# Design review: a nanobody against sporulation protein Cse60

Target, sporulation protein Cse60 from Nitrososphaeria: MTRVKTYDNQQLSGLEKSINEFLKKEEVKKLIDIKFTSFSRNDVDKYAALIIFEEDMTSGKEDPQIYE

Starting nanobody, numbered sequentially along the chain: QVQLVESGGGLVQAGGSLTLSCVASGRTFSILSMGWFRQAPGKEREFVAAISIIGSSTNYADSVKGRFTISRDDAKNTVYLQMNSLKPEETAVYYCAATNWVRPTMRAEDYDYWGQGTQVTVSS

All structures and binding outcomes here are predicted by computation, not measured.

## CDR3 and the neighbouring isoleucines

Trial 1 edits the starting design, the initial reference, with glutamate in place of Asn100, tyrosine in place of Trp101 and tyrosine in place of Arg103. Binder Asn100 and Trp101 lie along the target's Lys29–Leu31 strand, while Arg103 hydrogen-bonds to the target backbone at Lys25, Glu26 and Val28. As modeled, these edits appear to impair binding severely. No reliable pose emerges, possibly because tyrosine cannot reproduce arginine's hydrogen bonds.

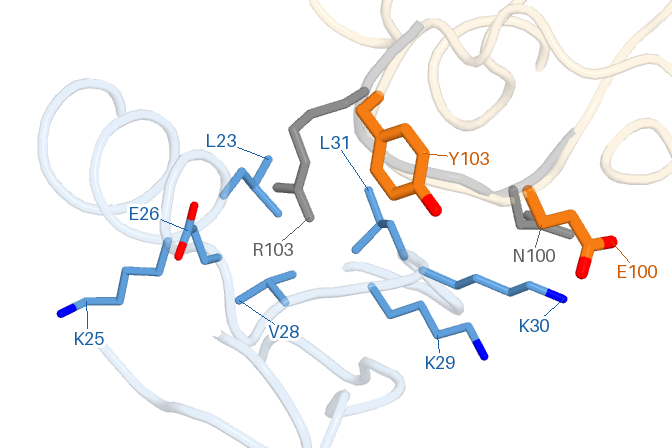
Glutamate in place of Asn100 and tyrosine in place of Arg103 (old side chains gray, new orange), overlaid on the reference pose near target Glu26 and Leu31 (blue). Dashes in these pictures mark polar contacts in a single prediction; the description keeps to bonds found in a majority of the models.

Trial 2 puts tyrosine in place of Ile31, valine in place of Ile53 and tyrosine in place of Val102. Both isoleucines touch target Leu31, and Val102 rests against target Val28 through Leu31. Once these edits are introduced, the nanobody becomes a much weaker binder in the prediction. Its placement is uncertain, and the rings may be too bulky around target Leu31.

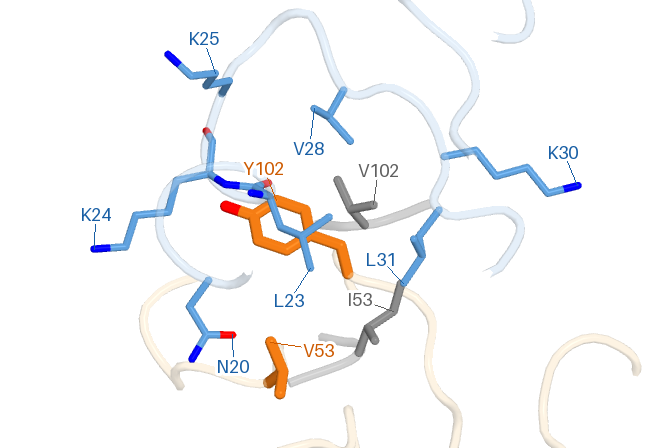
Tyrosine in place of Val102 and valine in place of Ile53, near target Val28 and Leu31.

Trial 3 has alanine in place of Ile31, leucine in place of Ile54 and leucine in place of Trp101. On the target, the old residues respectively touch Leu31, graze Asn20 and cover Lys29 and Lys30. The edits render the binder less potent in predicted binding. No dependable pose results; the smaller side chains at binder positions 31 and 101 may give up useful packing.

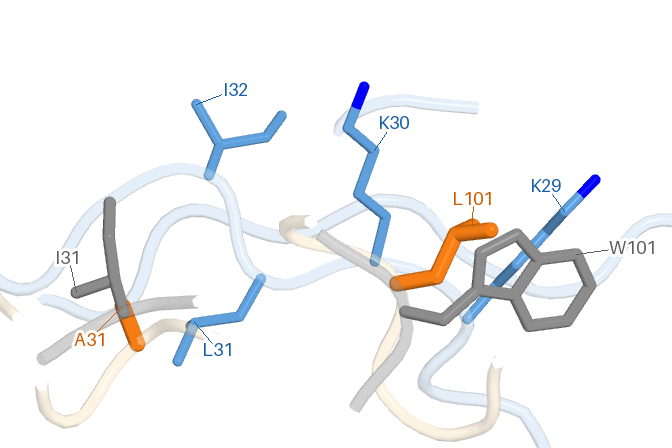
Leucine in place of Trp101 and alanine in place of Ile31, beside target Lys29 through Ile32.

Trial 4 uses valine in place of both Ile31 and Ile53, which meet target Leu31, and leucine in place of Arg103, which bonds to the target's Lys25–Val28 loop. Against Cse60, this is predicted to make for a far worse binder. The new contacts are unresolved, but shorter side chains and lost hydrogen-bond donors could both contribute.

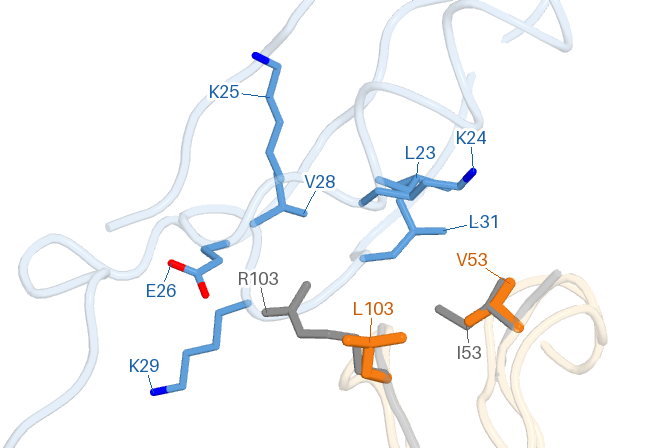
Leucine in place of Arg103 and valine in place of Ile53, overlaid on the reference pose near target Glu26 and Leu31.

Trial 5 introduces arginine in place of both Ile31 and Ile54, and aspartate in place of Arg103. The old residues respectively touch target Leu31, brush target Asn20 and bond to the target loop. These edits within the binding region strongly disfavor modeled binding. No clear pose is found; aspartate plausibly suits the loop's carbonyl oxygens poorly, as arginine would the nonpolar target Leu31.

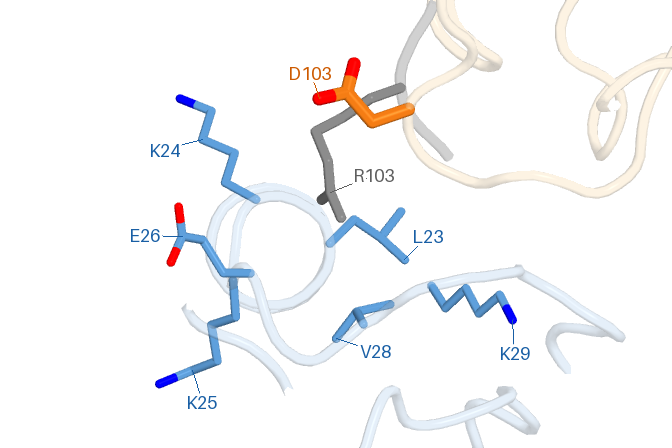
Aspartate in place of Arg103, overlaid on the reference pose near target Lys25, Glu26 and Val28.

Trial 6 places glutamine in place of Asn100 and serine in place of both Trp101 and Arg103, residues that contact the target's strand and loop. When modeled, the combination appears to impair binding greatly. The pose is uncertain. Glutamine keeps an amide, so the short serines are the likelier cause, though neither is isolated.

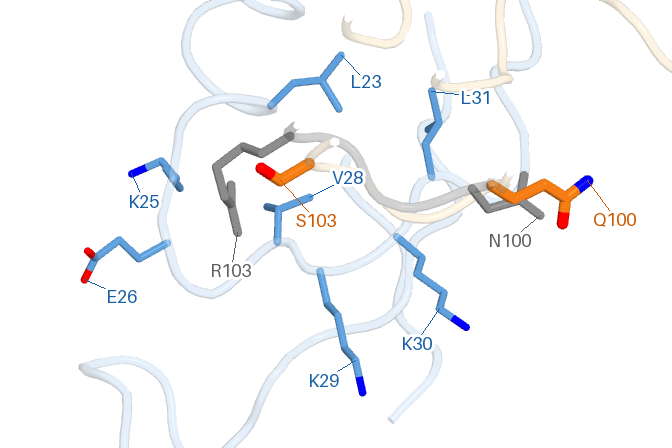
Glutamine in place of Asn100 and serine in place of Arg103, overlaid on the reference pose near target Glu26 and Lys30.

## CDR2 beside the target helix

Trial 7 makes one edit, aspartate in place of Ser56, which has no consistent target contact. Once it is introduced, the nanobody is predicted to become a tighter binder, and this design becomes the reference. Asp56 forms a salt bridge with Lys24 on the target helix, and binder Ile31 gains contact with target Ile34. The new charge pair probably explains the gain.

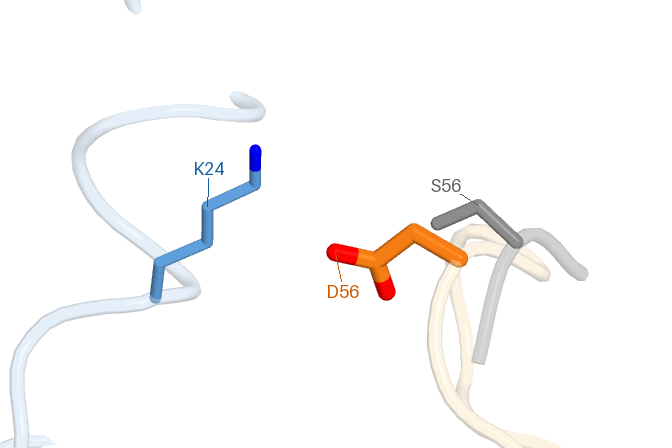
Aspartate in place of Ser56, with target Lys24.

## Along the target strand and loop

Trial 8 carries Asp56 forward and adds arginine in place of Asn100 and serine in place of both Trp101 and Arg103. The first two line the target strand, while Arg103 now bonds to target Glu26 and Val28. The edits render the binder far less potent in computed binding. No trustworthy pose remains; the serines may sacrifice contact, and Arg100 could repel target Lys30.

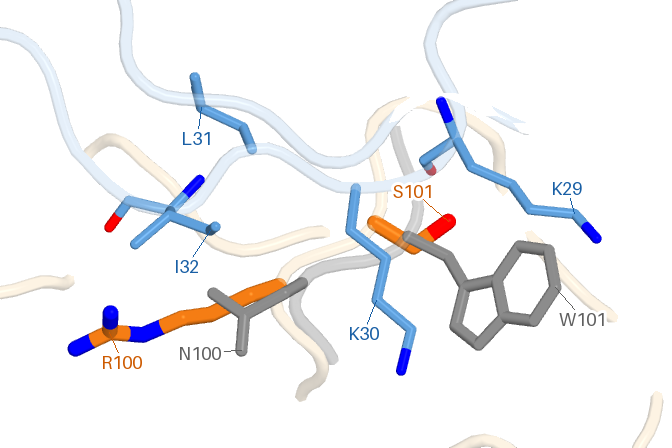
Arginine in place of Asn100 and serine in place of Trp101, overlaid on the reference pose near target Lys29 and Lys30.

Trial 9 sets phenylalanine in place of Val102, serine in place of Arg103 and lysine in place of Arg107. Val102 and Arg103 meet the target around its Val28, whereas Arg107 has no lasting contact. The set makes for a much worse predicted binder. Its pose is unresolved, with crowding at 102 and lost hydrogen bonds at 103 both plausible causes.

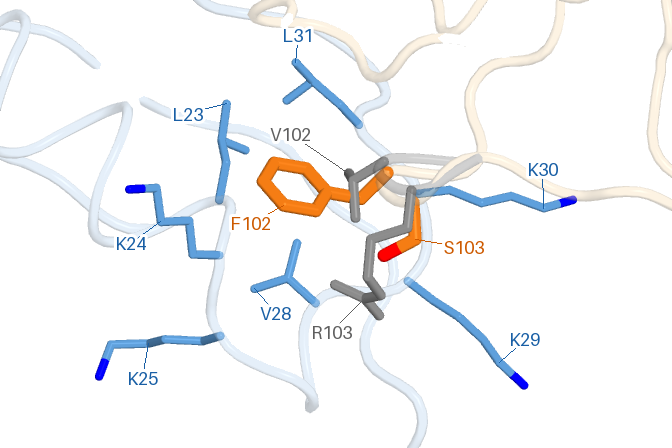
Phenylalanine in place of Val102 and serine in place of Arg103, overlaid on the reference pose near target Val28 and Lys29.

Trial 10 combines tryptophan in place of Ile54, aspartate in place of Asn100 and tyrosine in place of Arg103. Ile54 now rests on target Asn20 and Lys24, while the others meet the strand and loop. Together the edits heavily disfavor predicted binding. Without a credible pose, the effects of bulk, charge and lost hydrogen bonds cannot be separated.

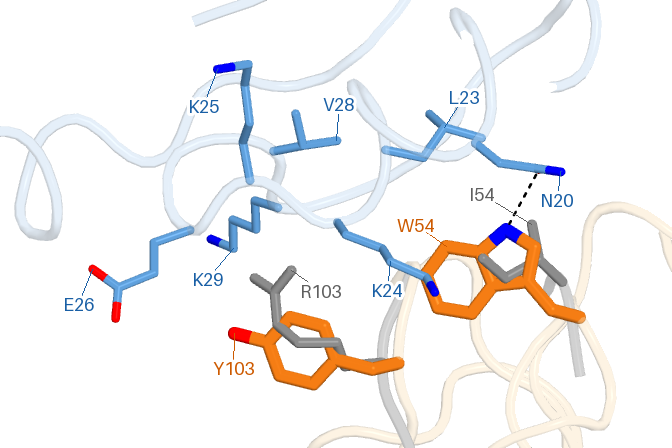
Tryptophan in place of Ile54 and tyrosine in place of Arg103, near target Asn20, Lys24 and Glu26.

Trial 11 puts leucine in place of each of Arg27, Asn100 and Val102. Arg27 has no stable contact, while Asn100 and Val102 pair backbone to backbone with target Leu31 and Lys29, respectively. Modeled together, the edits appear to impair binding sharply. The binder cannot be placed reliably; leucine retains the backbone groups, but its shape may disturb their alignment.

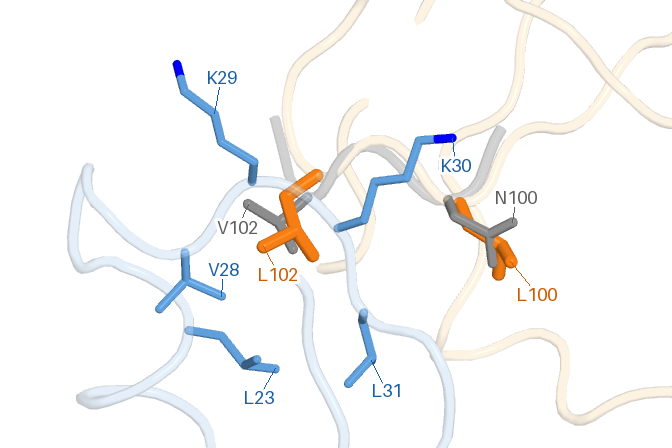
Leucine in place of Val102 and Asn100, beside target Val28 through Leu31.

Trial 12 has threonine in place of Ile53, aspartate in place of Asn100 and leucine in place of Val102, all residues that contact target Leu31. With these introduced, the nanobody is expected to become a far weaker binder. No firm pose emerges. As in trial 11, positions 100 and 102 change together, so either could be disrupting the strand pairing.

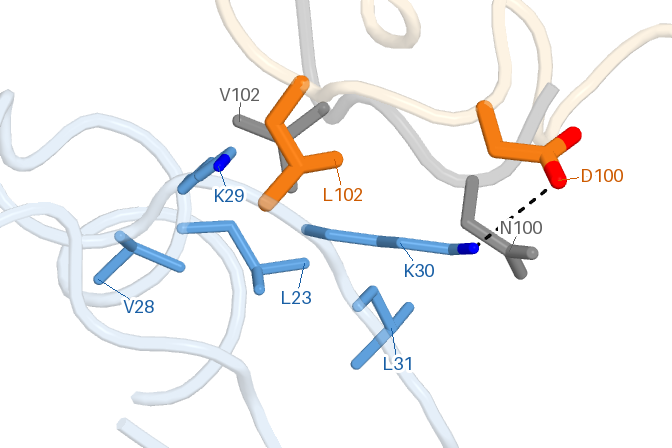
Leucine in place of Val102 and aspartate in place of Asn100, beside target Lys29 through Leu31.

Trial 13 brings arginine in place of Asn100, tyrosine in place of Val102 and leucine in place of Arg103, which together span the target's strand and loop. This renders the binder much less potent in modeled binding. The contacts are undetermined, and repulsion, crowding or missing hydrogen bonds might each contribute.

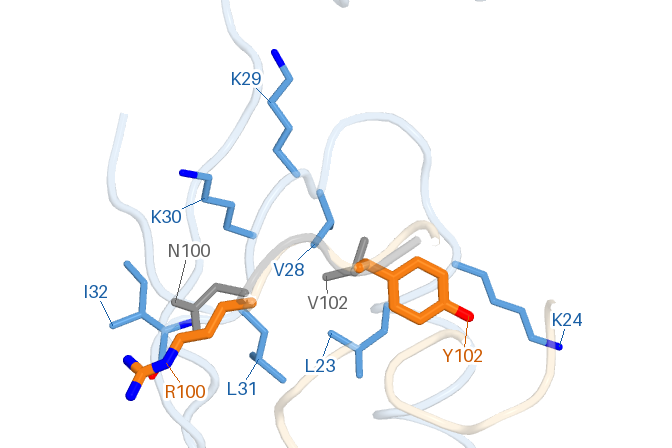
Tyrosine in place of Val102 and arginine in place of Asn100, overlaid on the reference pose near target Val28 through Ile32.

## The patch around target Leu31

Trial 14 tests only leucine in place of Ile53, which leans on target Leu31. Against the target, this makes for an essentially unchanged binder in the prediction, and the reference keeps Ile53. Leu53 touches the same residue, suggesting that either branching pattern supplies the nonpolar contact.

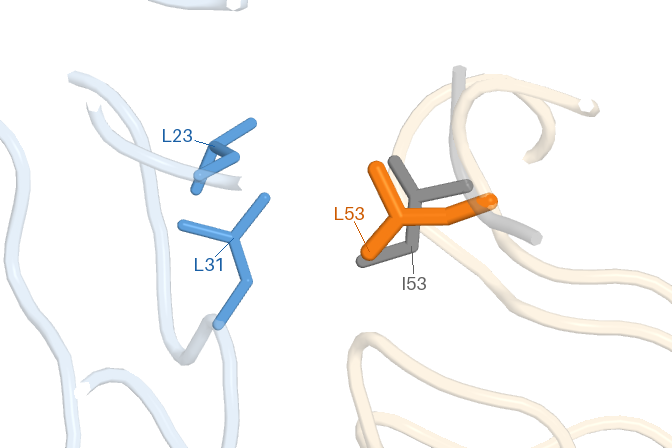
Leucine in place of Ile53, with target Leu23 and Leu31.

Trial 15 tests only histidine in place of Val102, which nestles against target Val28 through Leu31 and shares a backbone hydrogen bond with target Lys29. This edit strongly disfavors predicted binding. It alone is enough to leave no reliable pose. A larger, polar ring probably fits poorly where compact valine sits, consistent with the losses in variants carrying tyrosine, phenylalanine or leucine here.

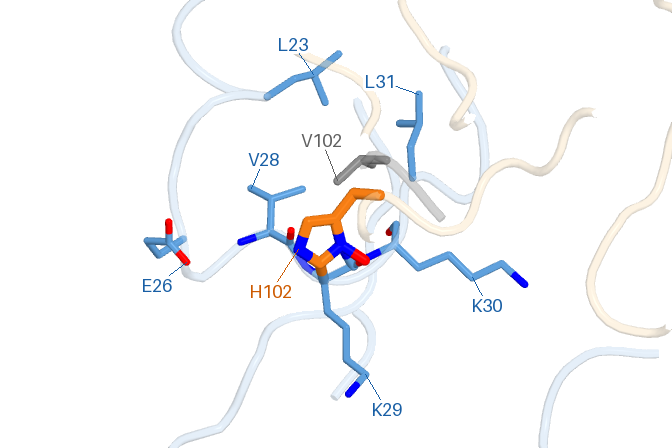
Histidine in place of Val102, near target Leu23 and Val28 through Leu31.

## CDR3 and CDR2 across strand, loop and helix

Trial 16 uses aspartate in place of Asn100, asparagine in place of Trp101 and methionine in place of Arg103. The old residues contact the target strand and the backbone of target Glu26 and Val28. As modeled, the edits appear to impair binding severely. The pose is unsettled; losing the aromatic surface and arginine's donors may outweigh any attraction between Asp100 and the target's lysines.

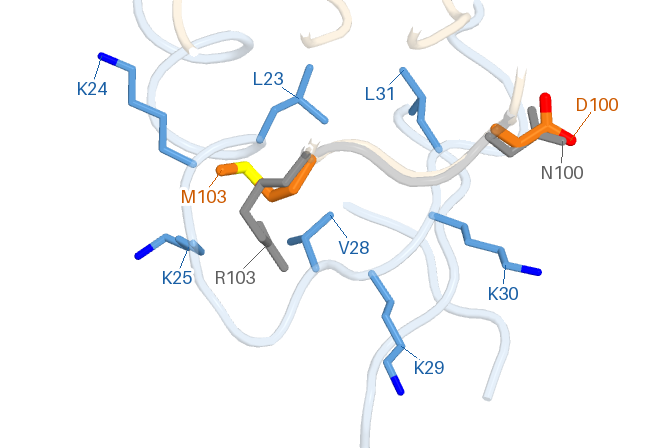
Aspartate in place of Asn100 and methionine in place of Arg103, overlaid on the reference pose near target Val28 and Lys30.

Trial 17 uses leucine in place of Ile54, glutamine in place of Asn100 and phenylalanine in place of Trp101. Ile54 touches target Asn20 and Lys24, and the other two lie along target Lys29 through Leu31. Once these are introduced, the nanobody becomes a tighter predicted binder, and all three enter the reference.

Leu54 keeps the helix contacts and also reaches target Leu23. Gln100 retains the contact with target Lys30 and the backbone bond to target Leu31, while Phe101 still covers target Lys29 and Lys30, whose long aliphatic stems suit a ring. Broader helix packing may explain the gain, but no edit is isolated. The result also suggests that Leu54 and Gln100 are not the main liabilities in trials 3 and 6.

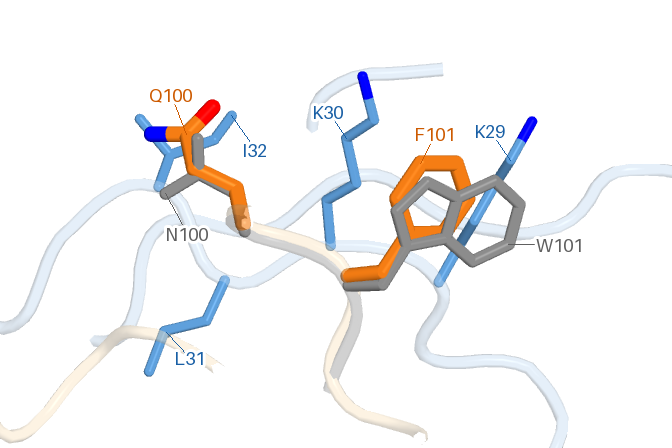
Glutamine in place of Asn100 and phenylalanine in place of Trp101, beside target Lys29 through Ile32.

Trial 18 isolates tyrosine in place of Arg103, which bonds to the backbone of target Glu26 and Val28. The edit renders the binder less potent in predicted binding, so arginine stays. Tyr103 only grazes target Lys29. The rigid ring probably cannot deliver hydrogen bonds to the loop as arginine's flexible chain and guanidinium group do.

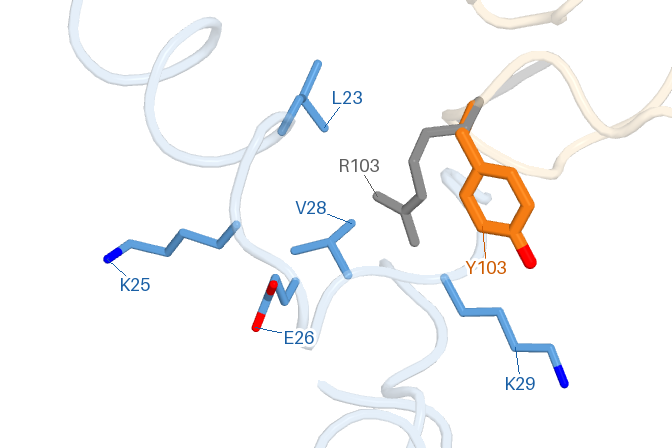
Tyrosine in place of Arg103, near target Glu26, Val28 and Lys29.

Trial 19 combines leucine in place of Ile53, arginine in place of Thr105 and isoleucine in place of Met106. Ile53 touches target Leu31; the other two make no persistent contact. The combination makes for a better predicted binder and becomes the reference. Leu53 still meets target Leu31, and Arg105 and Ile106 find no steady partner, so the contacts do not explain the gain. Since Leu53 alone is about neutral in trial 14, an indirect effect on CDR3 shape is possible.

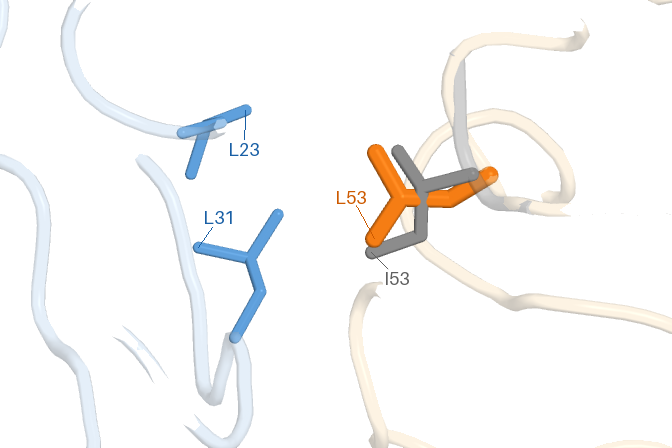
Leucine in place of Ile53, beside target Leu23 and Leu31.

## The whole interface

The best design overall comes from trial 19: QVQLVESGGGLVQAGGSLTLSCVASGRTFSILSMGWFRQAPGKEREFVAAISLLGDSTNYADSVKGRFTISRDDAKNTVYLQMNSLKPEETAVYYCAATQFVRPRIRAEDYDYWGQGTQVTVSS

It differs from the start by Leu53, Leu54, Asp56, Gln100, Phe101, Arg105 and Ile106. Its predicted binding is far better, though the interface is modeled with only moderate confidence. Here binder Arg27 hydrogen-bonds to the backbone of target Ile32, and binder Arg103 keeps its loop bond only to target Val28.

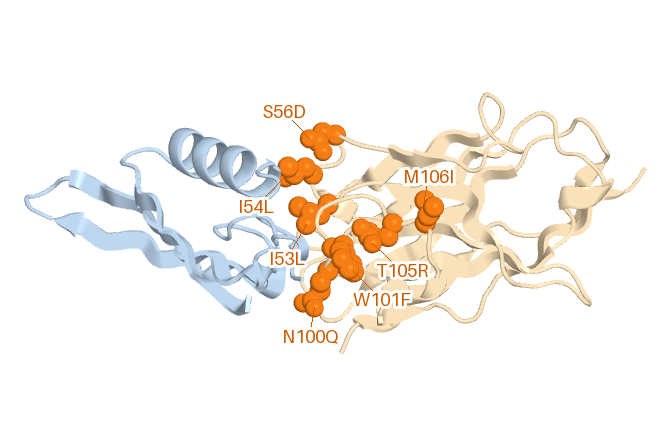
The final complex, with the target pale blue, the binder pale orange and side chains that differ from the start as orange spheres.

The predictions favor a binder whose CDR3 pairs with the target's Lys29–Leu31 strand through the backbone at positions 100 and 102. They favor a neutral amide at 100, an aromatic ring at 101 over the target lysines, compact valine at 102 and arginine at 103 for the loop backbone. Single edits support the last two, while the preferences at 100 and 101 rest on combined edits.

Around that core, they favor aliphatic side chains at binder positions 31 and 53 against target Leu31, leucine at 54 against the helix, and aspartate at 56 opposite target Lys24. Binder Arg105 and Ile106 accompany a gain but have no clear role. The predictions argue tentatively against shrinking 101 to a nonaromatic residue or placing a charge at 100, and most clearly against enlarging Val102 or replacing Arg103.